# Side-chain swaps in a minibinder against a bacterial SCP orthologue domain

The site on this SCP orthologue domain-containing protein from Actinomycetes poses a mixed chemical problem. Arginines and glutamates lie beside a patch of proline, tyrosine and alanine, so a binder must cover nonpolar surface while accommodating charges of both signs. All structures and binding outcomes here come from computation rather than experiment.

Target sequence: MAARRTDPEAGRSALASWATAPERAGRAVLAPAVRHTLEMFAEDHPGGAVELRVPPYAAVQAVPGTRHTRGTPPAVVETDAATWLALVTGDLGWEQAAADGRVSASGERSDLRELLPLPGPRRTVRTARERHTDTEQEER

Starting minibinder, 84 residues: MEYEVELAPTPPPPLIRFAGSKLKLYANDPGLDDPEERRTLQLIAEYFRDDDEEIREYLRRNGRARARVVLEGDRIVRSELLDQ

Here is the predicted structure of the unmutated complex.
Amino acid sequence: MAARRTDPEAGRSALASWATAPERAGRAVLAPAVRHTLEMFAEDHPGGAVELRVPPYAAVQAVPGTRHTRGTPPAVVETDAATWLALVTGDLGWEQAAADGRVSASGERSDLRELLPLPGPRRTVRTARERHTDTEQEER
Amino acid sequence: MEYEVELAPTPPPPLIRFAGSKLKLYANDPGLDDPEERRTLQLIAEYFRDDDEEIREYLRRNGRARARVVLEGDRIVRSELLDQ
Repeated sequence: MAARRTDPEAGRSALASWATAPERAGRAVLAPAVRHTLEMFAEDHPGGAVELRVPPYAAVQAVPGTRHTRGTPPAVVETDAATWLALVTGDLGWEQAAADGRVSASGERSDLRELLPLPGPRRTVRTARERHTDTEQEER
Repeated sequence: MEYEVELAPTPPPPLIRFAGSKLKLYANDPGLDDPEERRTLQLIAEYFRDDDEEIREYLRRNGRARARVVLEGDRIVRSELLDQ
């Protein structure tokens, strides 16, 4: 098995599904949505200063860092999937997430306030919610 | 099959990243629906937990380790530490 890359269309579709019913999203939706958005975050903010963890689905290294001695661990940020997806899409601000104890952040450069949301995920959610209104009318 | 992976130690289970991917995956509770991918991660995690003390000690000292592993069937038959 070669290293796997996420399918961007599958990730966007999962994020759209999450957006219309966030509280009902299960692993089949959360896993591709989290992985896709973590990859986007690492692409938009490349580096090794921060390890961003969203268990049980995935983690990435991201954010340009200051030079470190070898063996120094990066800063760690950890959230659950609901919090991460809300942050990356703009449904939740970093300050509110931190105040509510929804993020665990330690180490240099662990404040991601200015790096979120990402424009792509934000637009995906907006589009999905607009189309959801039309779909509800057709279902009944 | 031959995999190059990066391990990060804490907390157990380790995060595992395949070369060419930005994602690090949780092998012990991977949250994966793909059973082949889950099986591969579990085999790698069990191997480094149980069978390769040199790489495990390197990981403990250094906070990450890069390794090559070779699978034959459902067993890892060789590994090589890639870091100096």

In the starting model, binder K24 pairs its backbone with target A59 and forms a salt bridge with target E51. Binder Y26 covers target P55 through A58, binder K22 and L23 lean on a target helix, and binder D34 and E37 pair with target R4. Each design is made from, and compared with, the best one so far, called the parent.

## P12E+D29A

With P12E+D29A in place, the binder is predicted to outperform the parent. Binder loop position 12 has no stable target contact before or after. Binder A29 grazes target P56, as the aspartate does, and also Y57, while neighboring binder P30 gains packing against target Y57. Removing a charge beside this nonpolar patch may let the loop settle, although neither swap is tested alone. Both are carried forward.

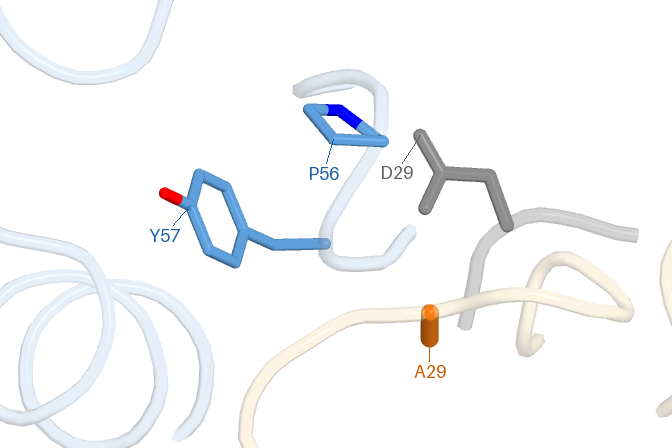
D29A near target P56 and Y57, with the old binder overlaid on the new pose, the old side chain gray, the new one orange and target residues blue. Throughout, dashed lines are the polar contacts of just the one model drawn; the description keeps to bonds found in a majority of the models.

## K22W

K22W in the binder is expected to lower affinity for the target sharply. The parent's loop lysine rests against target E43, whereas the tryptophan design cannot be placed reliably. A flexible, positive side chain probably suits this acidic stretch of helix better than a bulky, neutral ring.

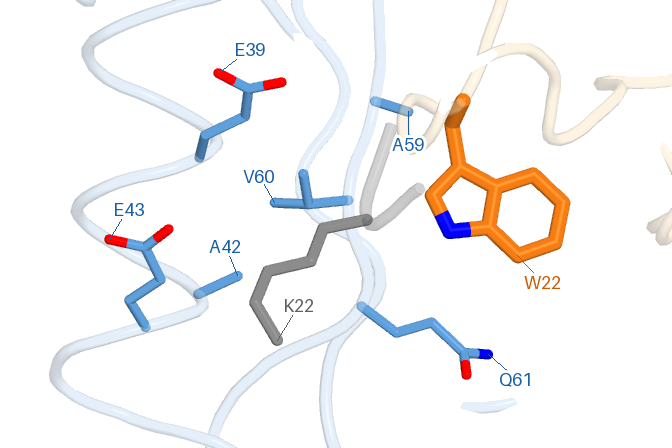
K22W overlaid on the parent's pose, near target E39, A42 and E43.

## Y26R

Y26R yields a binder that is modelled to grip the target far less firmly than the parent. The tyrosine, on the binder's third strand, covers target P55, P56, Y57 and A58; with arginine, no dependable binding mode emerges. The likely cost is exchanging an aromatic face, well suited to proline rings, for a charge that resists burial.

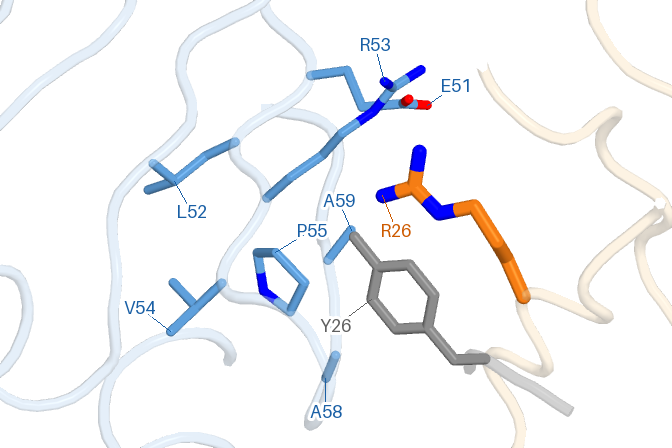
Y26R overlaid on the parent's pose, near target R53, P55 and A58.

## L23F+L25R

With L23F+L25R in place, the binder is predicted to fall far short of the parent. Binder L23 lies against target R35 and E39, and L25, on the third strand, brushes target R35, Y57 and A58. The new design's placement is uncertain. Phenylalanine may crowd the target helix, or arginine may repel target R35, but the effects cannot be separated.

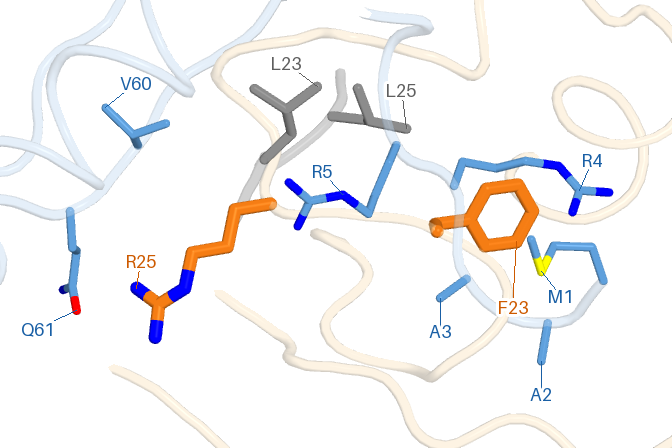
L23F+L25R overlaid on the parent's pose, with target M1 through R5, V60 and Q61.

## G31E

G31E in the binder is expected to raise affinity for the target. The loop glycine only skims target A31 and R35. Glutamate packs against target R27, A28 and A31, and its backbone hydrogen-bonds to target R35. Elsewhere, binder S21 gains contact with target R4, while binder F18 leaves target A3. The longer side chain plausibly adds surface where nearby arginines welcome a negative charge. This design becomes the parent.

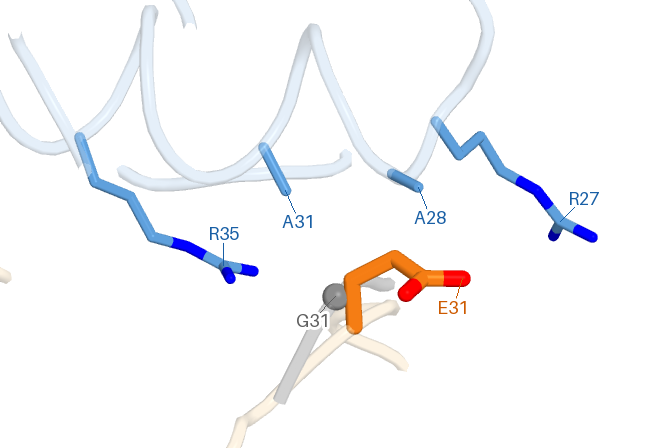
G31E with target R27, A28, A31 and R35.

## Y3N

Y3N yields a binder whose predicted grip is much weaker than the parent's. The tyrosine, on the binder's first strand, lies against target M1, and the asparagine design has no well-defined pose. A short polar amide may be unable to replace the ring's nonpolar contact, and it also tends to suit strands less well.

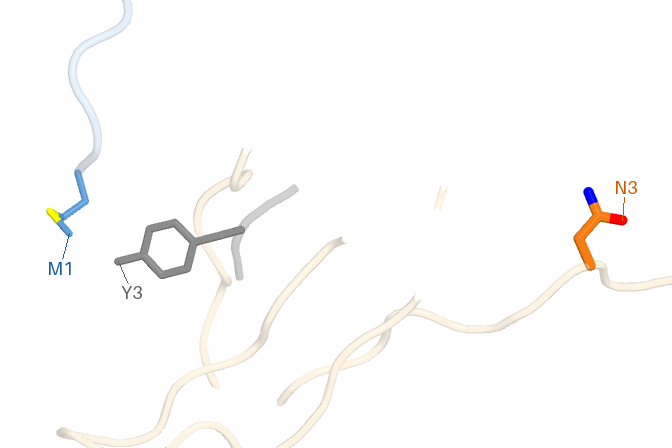
Y3N overlaid on the parent's pose, beside target M1.

## P30R

With P30R in place, the binder is predicted to underperform the parent by a wide margin. The loop proline nestles against target R27, P56 and Y57, and its backbone hydrogen-bonds to target R35. The arginine design finds no convincing position. It may lose the loop's shape while bringing positive charge close to the target's arginines.

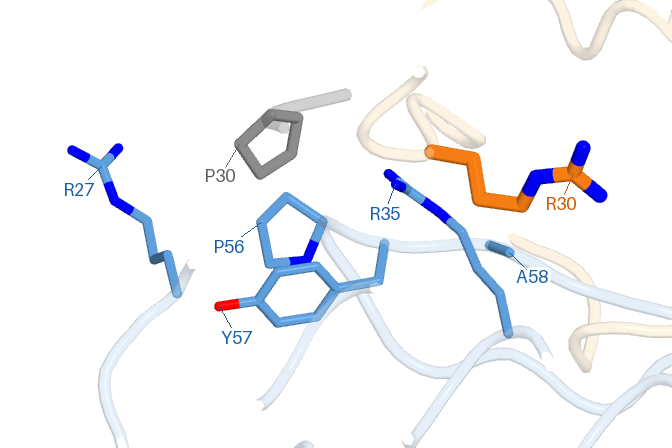
P30R overlaid on the parent's pose, among target R27, R35, P56 and Y57.

## T10S

T10S in the binder is expected to lower affinity greatly. The loop threonine makes a backbone hydrogen bond with target R53, and the serine design cannot be positioned with confidence. Serine could in principle make the same bond, so the contacts do not explain the loss. Threonine's branching may help shape the loop.

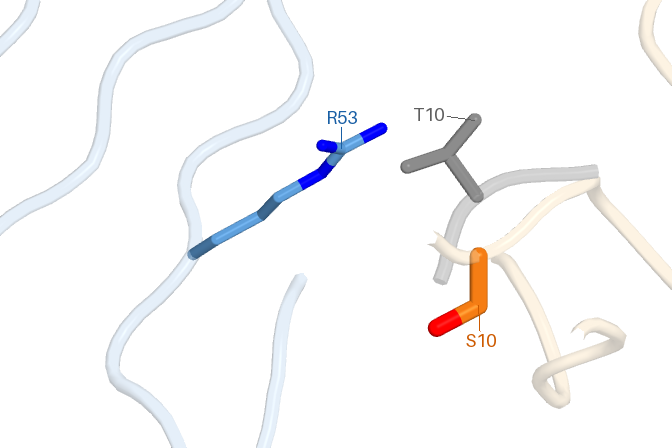
T10S overlaid on the parent's pose, beside target R53.

## P30L

P30L yields a binder that is computed to hold the target far more loosely than the parent. The proline's fit against target R27, P56 and Y57 gives way to an unresolved binding mode. Since nonpolar leucine and charged arginine both fare poorly, the compact ring and its constrained backbone probably matter more than hydrophobicity alone.

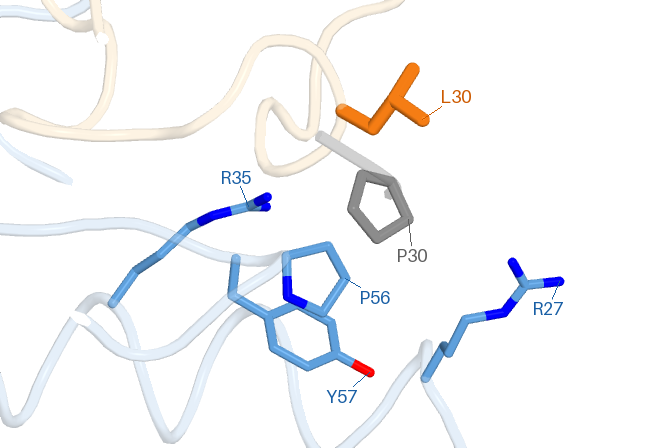
P30L overlaid on the parent's pose, among target R27, R35, P56 and Y57.

## E6Q+S21V

With E6Q+S21V in place, the binder is modelled to perform far below the parent. Binder E6, on the first strand, has only a glancing contact with target Q61, and binder S21, in a loop, meets target R4. No trustworthy pose remains after the swaps. These modest contacts do not account for so large a loss, and either swap could be responsible.

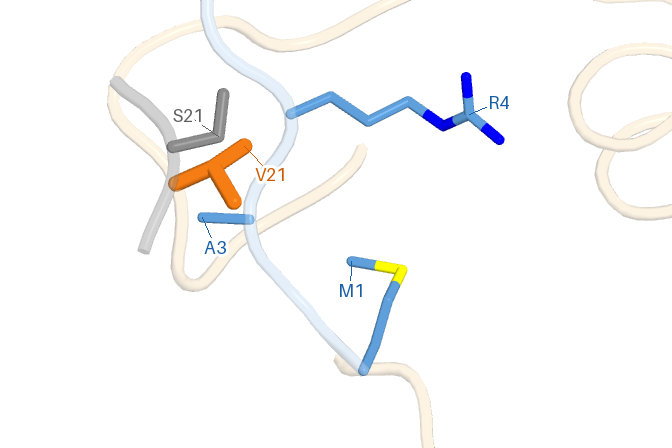
S21V with target M1, A3 and R4.

## F18Y

F18Y in the binder is expected to weaken binding severely. In this parent the phenylalanine, on the second strand, has no persistent target contact, yet adding a hydroxyl leaves the complex poorly defined. The contacts offer no explanation, though an effect on the binder's own packing is possible.

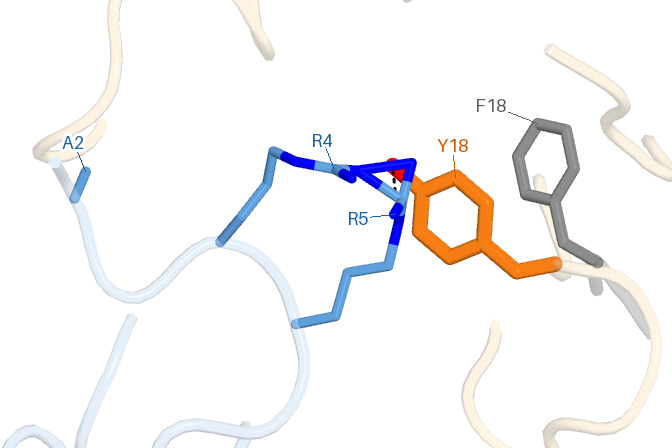
F18Y with target A2, R4 and R5.

## E37D

E37D yields a binder that is predicted to grip the target more firmly than the parent. In the parent, this glutamate on the binder's first helix rests against target M1; aspartate instead forms a salt bridge with target R4. Binder E12 also gains a salt bridge with target R53, and binder L25 packs against target R35, although binder E6 comes near the like-charged target E51. The shorter side chain may present its charge in a geometry that better suits the whole interface. The swap is carried forward.

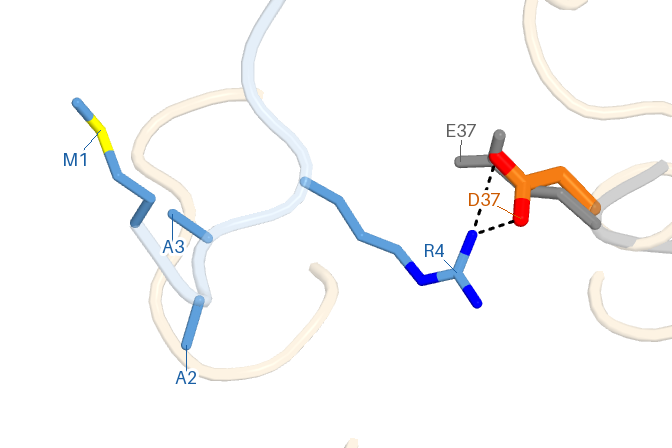
E37D with target M1, A2, A3 and R4.

## L23Y+E31L

With L23Y+E31L in place, the binder is predicted to trail far behind the parent. Binder L23 sits against target R35 and E39, and binder E31 against target R27, A28 and A31; the new design has no reliable placement. Tyrosine may be too bulky, and leucine removes a charge near the target's arginines. Either or both could contribute.

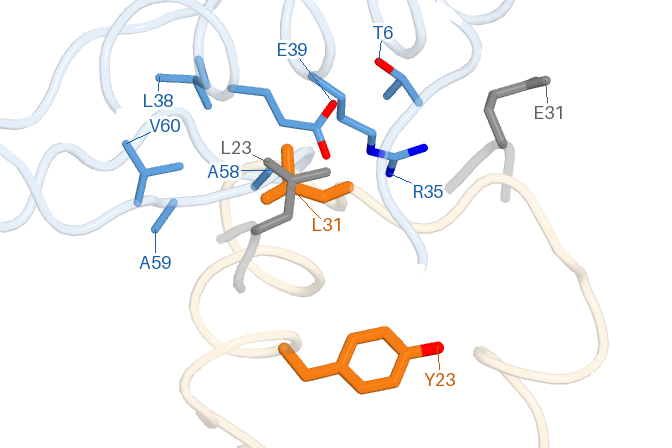
L23Y+E31L overlaid on the parent's pose, with target R35, L38 and E39.

## E31G

E31G in the binder is expected to lower affinity steeply. The reversion removes the side chain that meets target R27, A28 and A31, and the pose becomes uncertain. Together with the earlier gain from G31E, this suggests that glutamate contributes through its contacts, by limiting loop flexibility, or both.

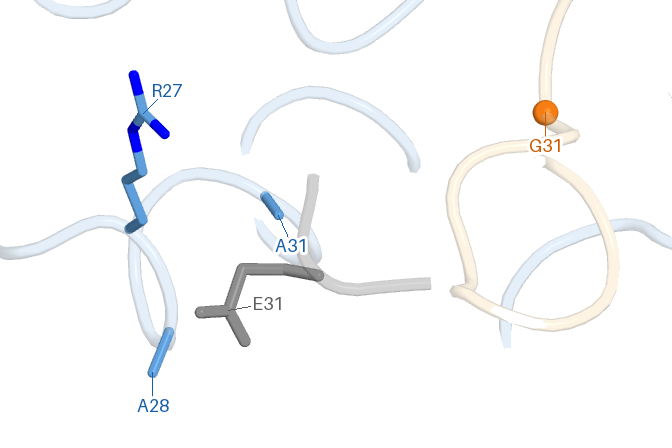
E31G overlaid on the parent's pose, near target R27, A28 and A31.

## D37W

D37W yields a binder with a far weaker modelled grip than the parent. Tryptophan packs against target A2, A3 and R4 but cannot keep the aspartate's salt bridge to R4. The bridge between binder E12 and target R53 also disappears. Added surface contact appears to be a poor substitute for charge pairing here.

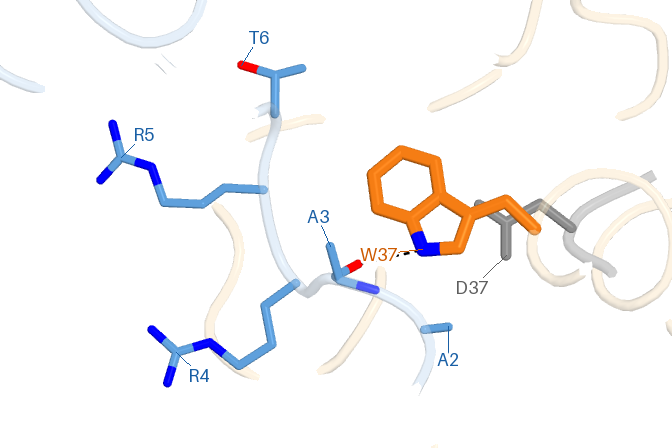
D37W with target A2 through T6.

## E6K

With E6K in place, the binder is predicted to do much worse than the parent. Binder E6 lies close to target E51, so a positive residue might seem to turn repulsion into attraction. The lysine design nevertheless has no clear binding mode, which that contact does not explain. Repulsion from nearby target R53 is one possibility.

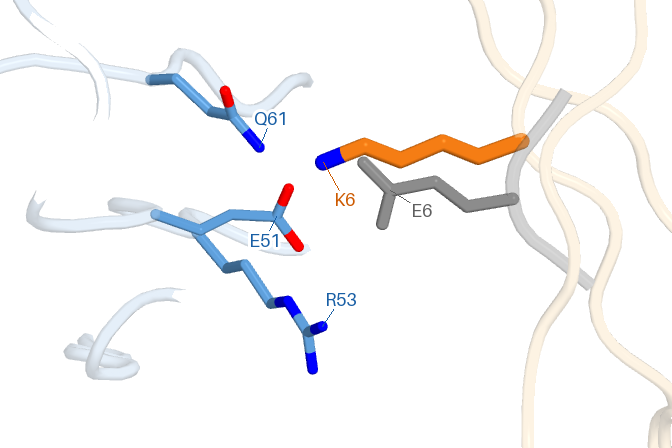
E6K overlaid on the parent's pose, near target E51, R53 and Q61.

## E6R+A29I

E6R+A29I in the binder is expected to reduce affinity drastically. In the parent, binder E6 is near target E51 and binder A29 lightly touches target R35, P56 and Y57. The new contacts cannot be assigned reliably. Arginine may share lysine's difficulty at position 6, and isoleucine may crowd the loop, but neither is isolated.

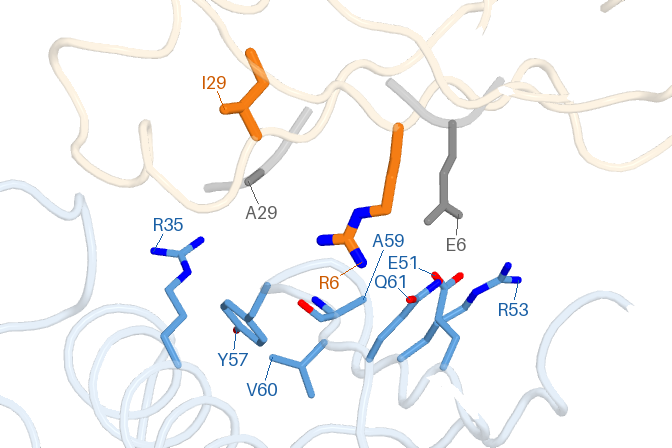
E6R+A29I overlaid on the parent's pose, with target R35, E51, R53 and Y57.

## L23G+L25W

L23G+L25W yields a binder that is computed to grip the target much less firmly than the parent. Both binder leucines lie against target R35, with L23 also reaching target E39, and their replacement leaves no settled pose. Glycine removes packing surface while tryptophan may add too much bulk; their separate effects are unknown.

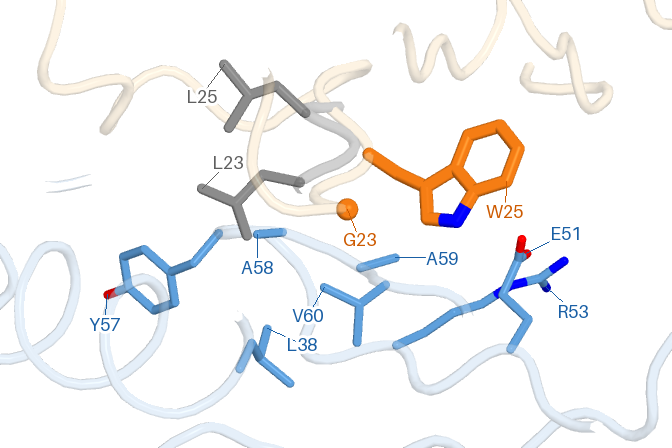
L23G+L25W overlaid on the parent's pose, with target L38 and Y57 through V60.

## P12E+D29A+G31E+E37D

The best design overall carries P12E+D29A+G31E+E37D. It is predicted to bind far better than the starting design, and its interface is modelled with confidence.

Final sequence: MEYEVELAPTPEPPLIRFAGSKLKLYANAPELDDPEDRRTLQLIAEYFRDDDEEIREYLRRNGRARARVVLEGDRIVRSELLDQ

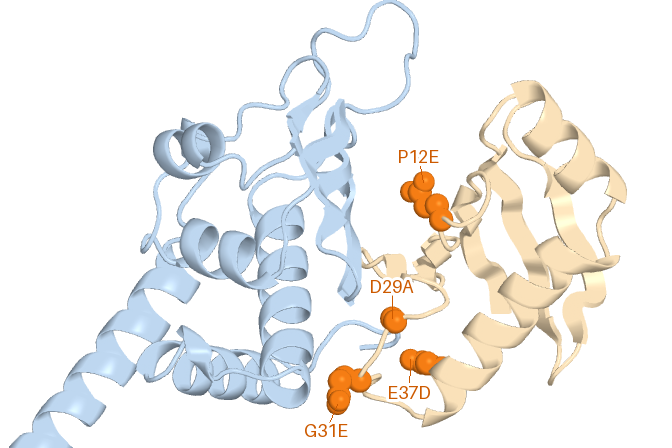
The final complex, with the target pale blue, the binder pale orange and the side chains of P12E+D29A+G31E+E37D as orange spheres.

## What the target wants from a binder

The predictions favor a central binder strand in which K24 pairs with the backbone of target A59 and the charge of target E51, while an aromatic residue at 26 covers target P55 and P56. They favor lysine at binder position 22, beside target E43, and proline at 30, against target P56 and Y57. Leucines at binder positions 23 and 25 fit along target R35, although these are varied only in paired swaps, and K24 is never varied.

Around this center, the models favor acidic binder residues facing the target's arginines: E31 near R27, D34 and D37 at R4, and E12 at R53. Length appears to matter as well as charge, with aspartate preferred to glutamate at 37.

The predictions disfavor tryptophan at binder positions 22 and 37, arginine at 26, glycine at 31, replacement of P30 and positive charge at 6. They also favor keeping binder Y3, T10 and F18, where swaps carry large predicted costs despite sparse contact with the target.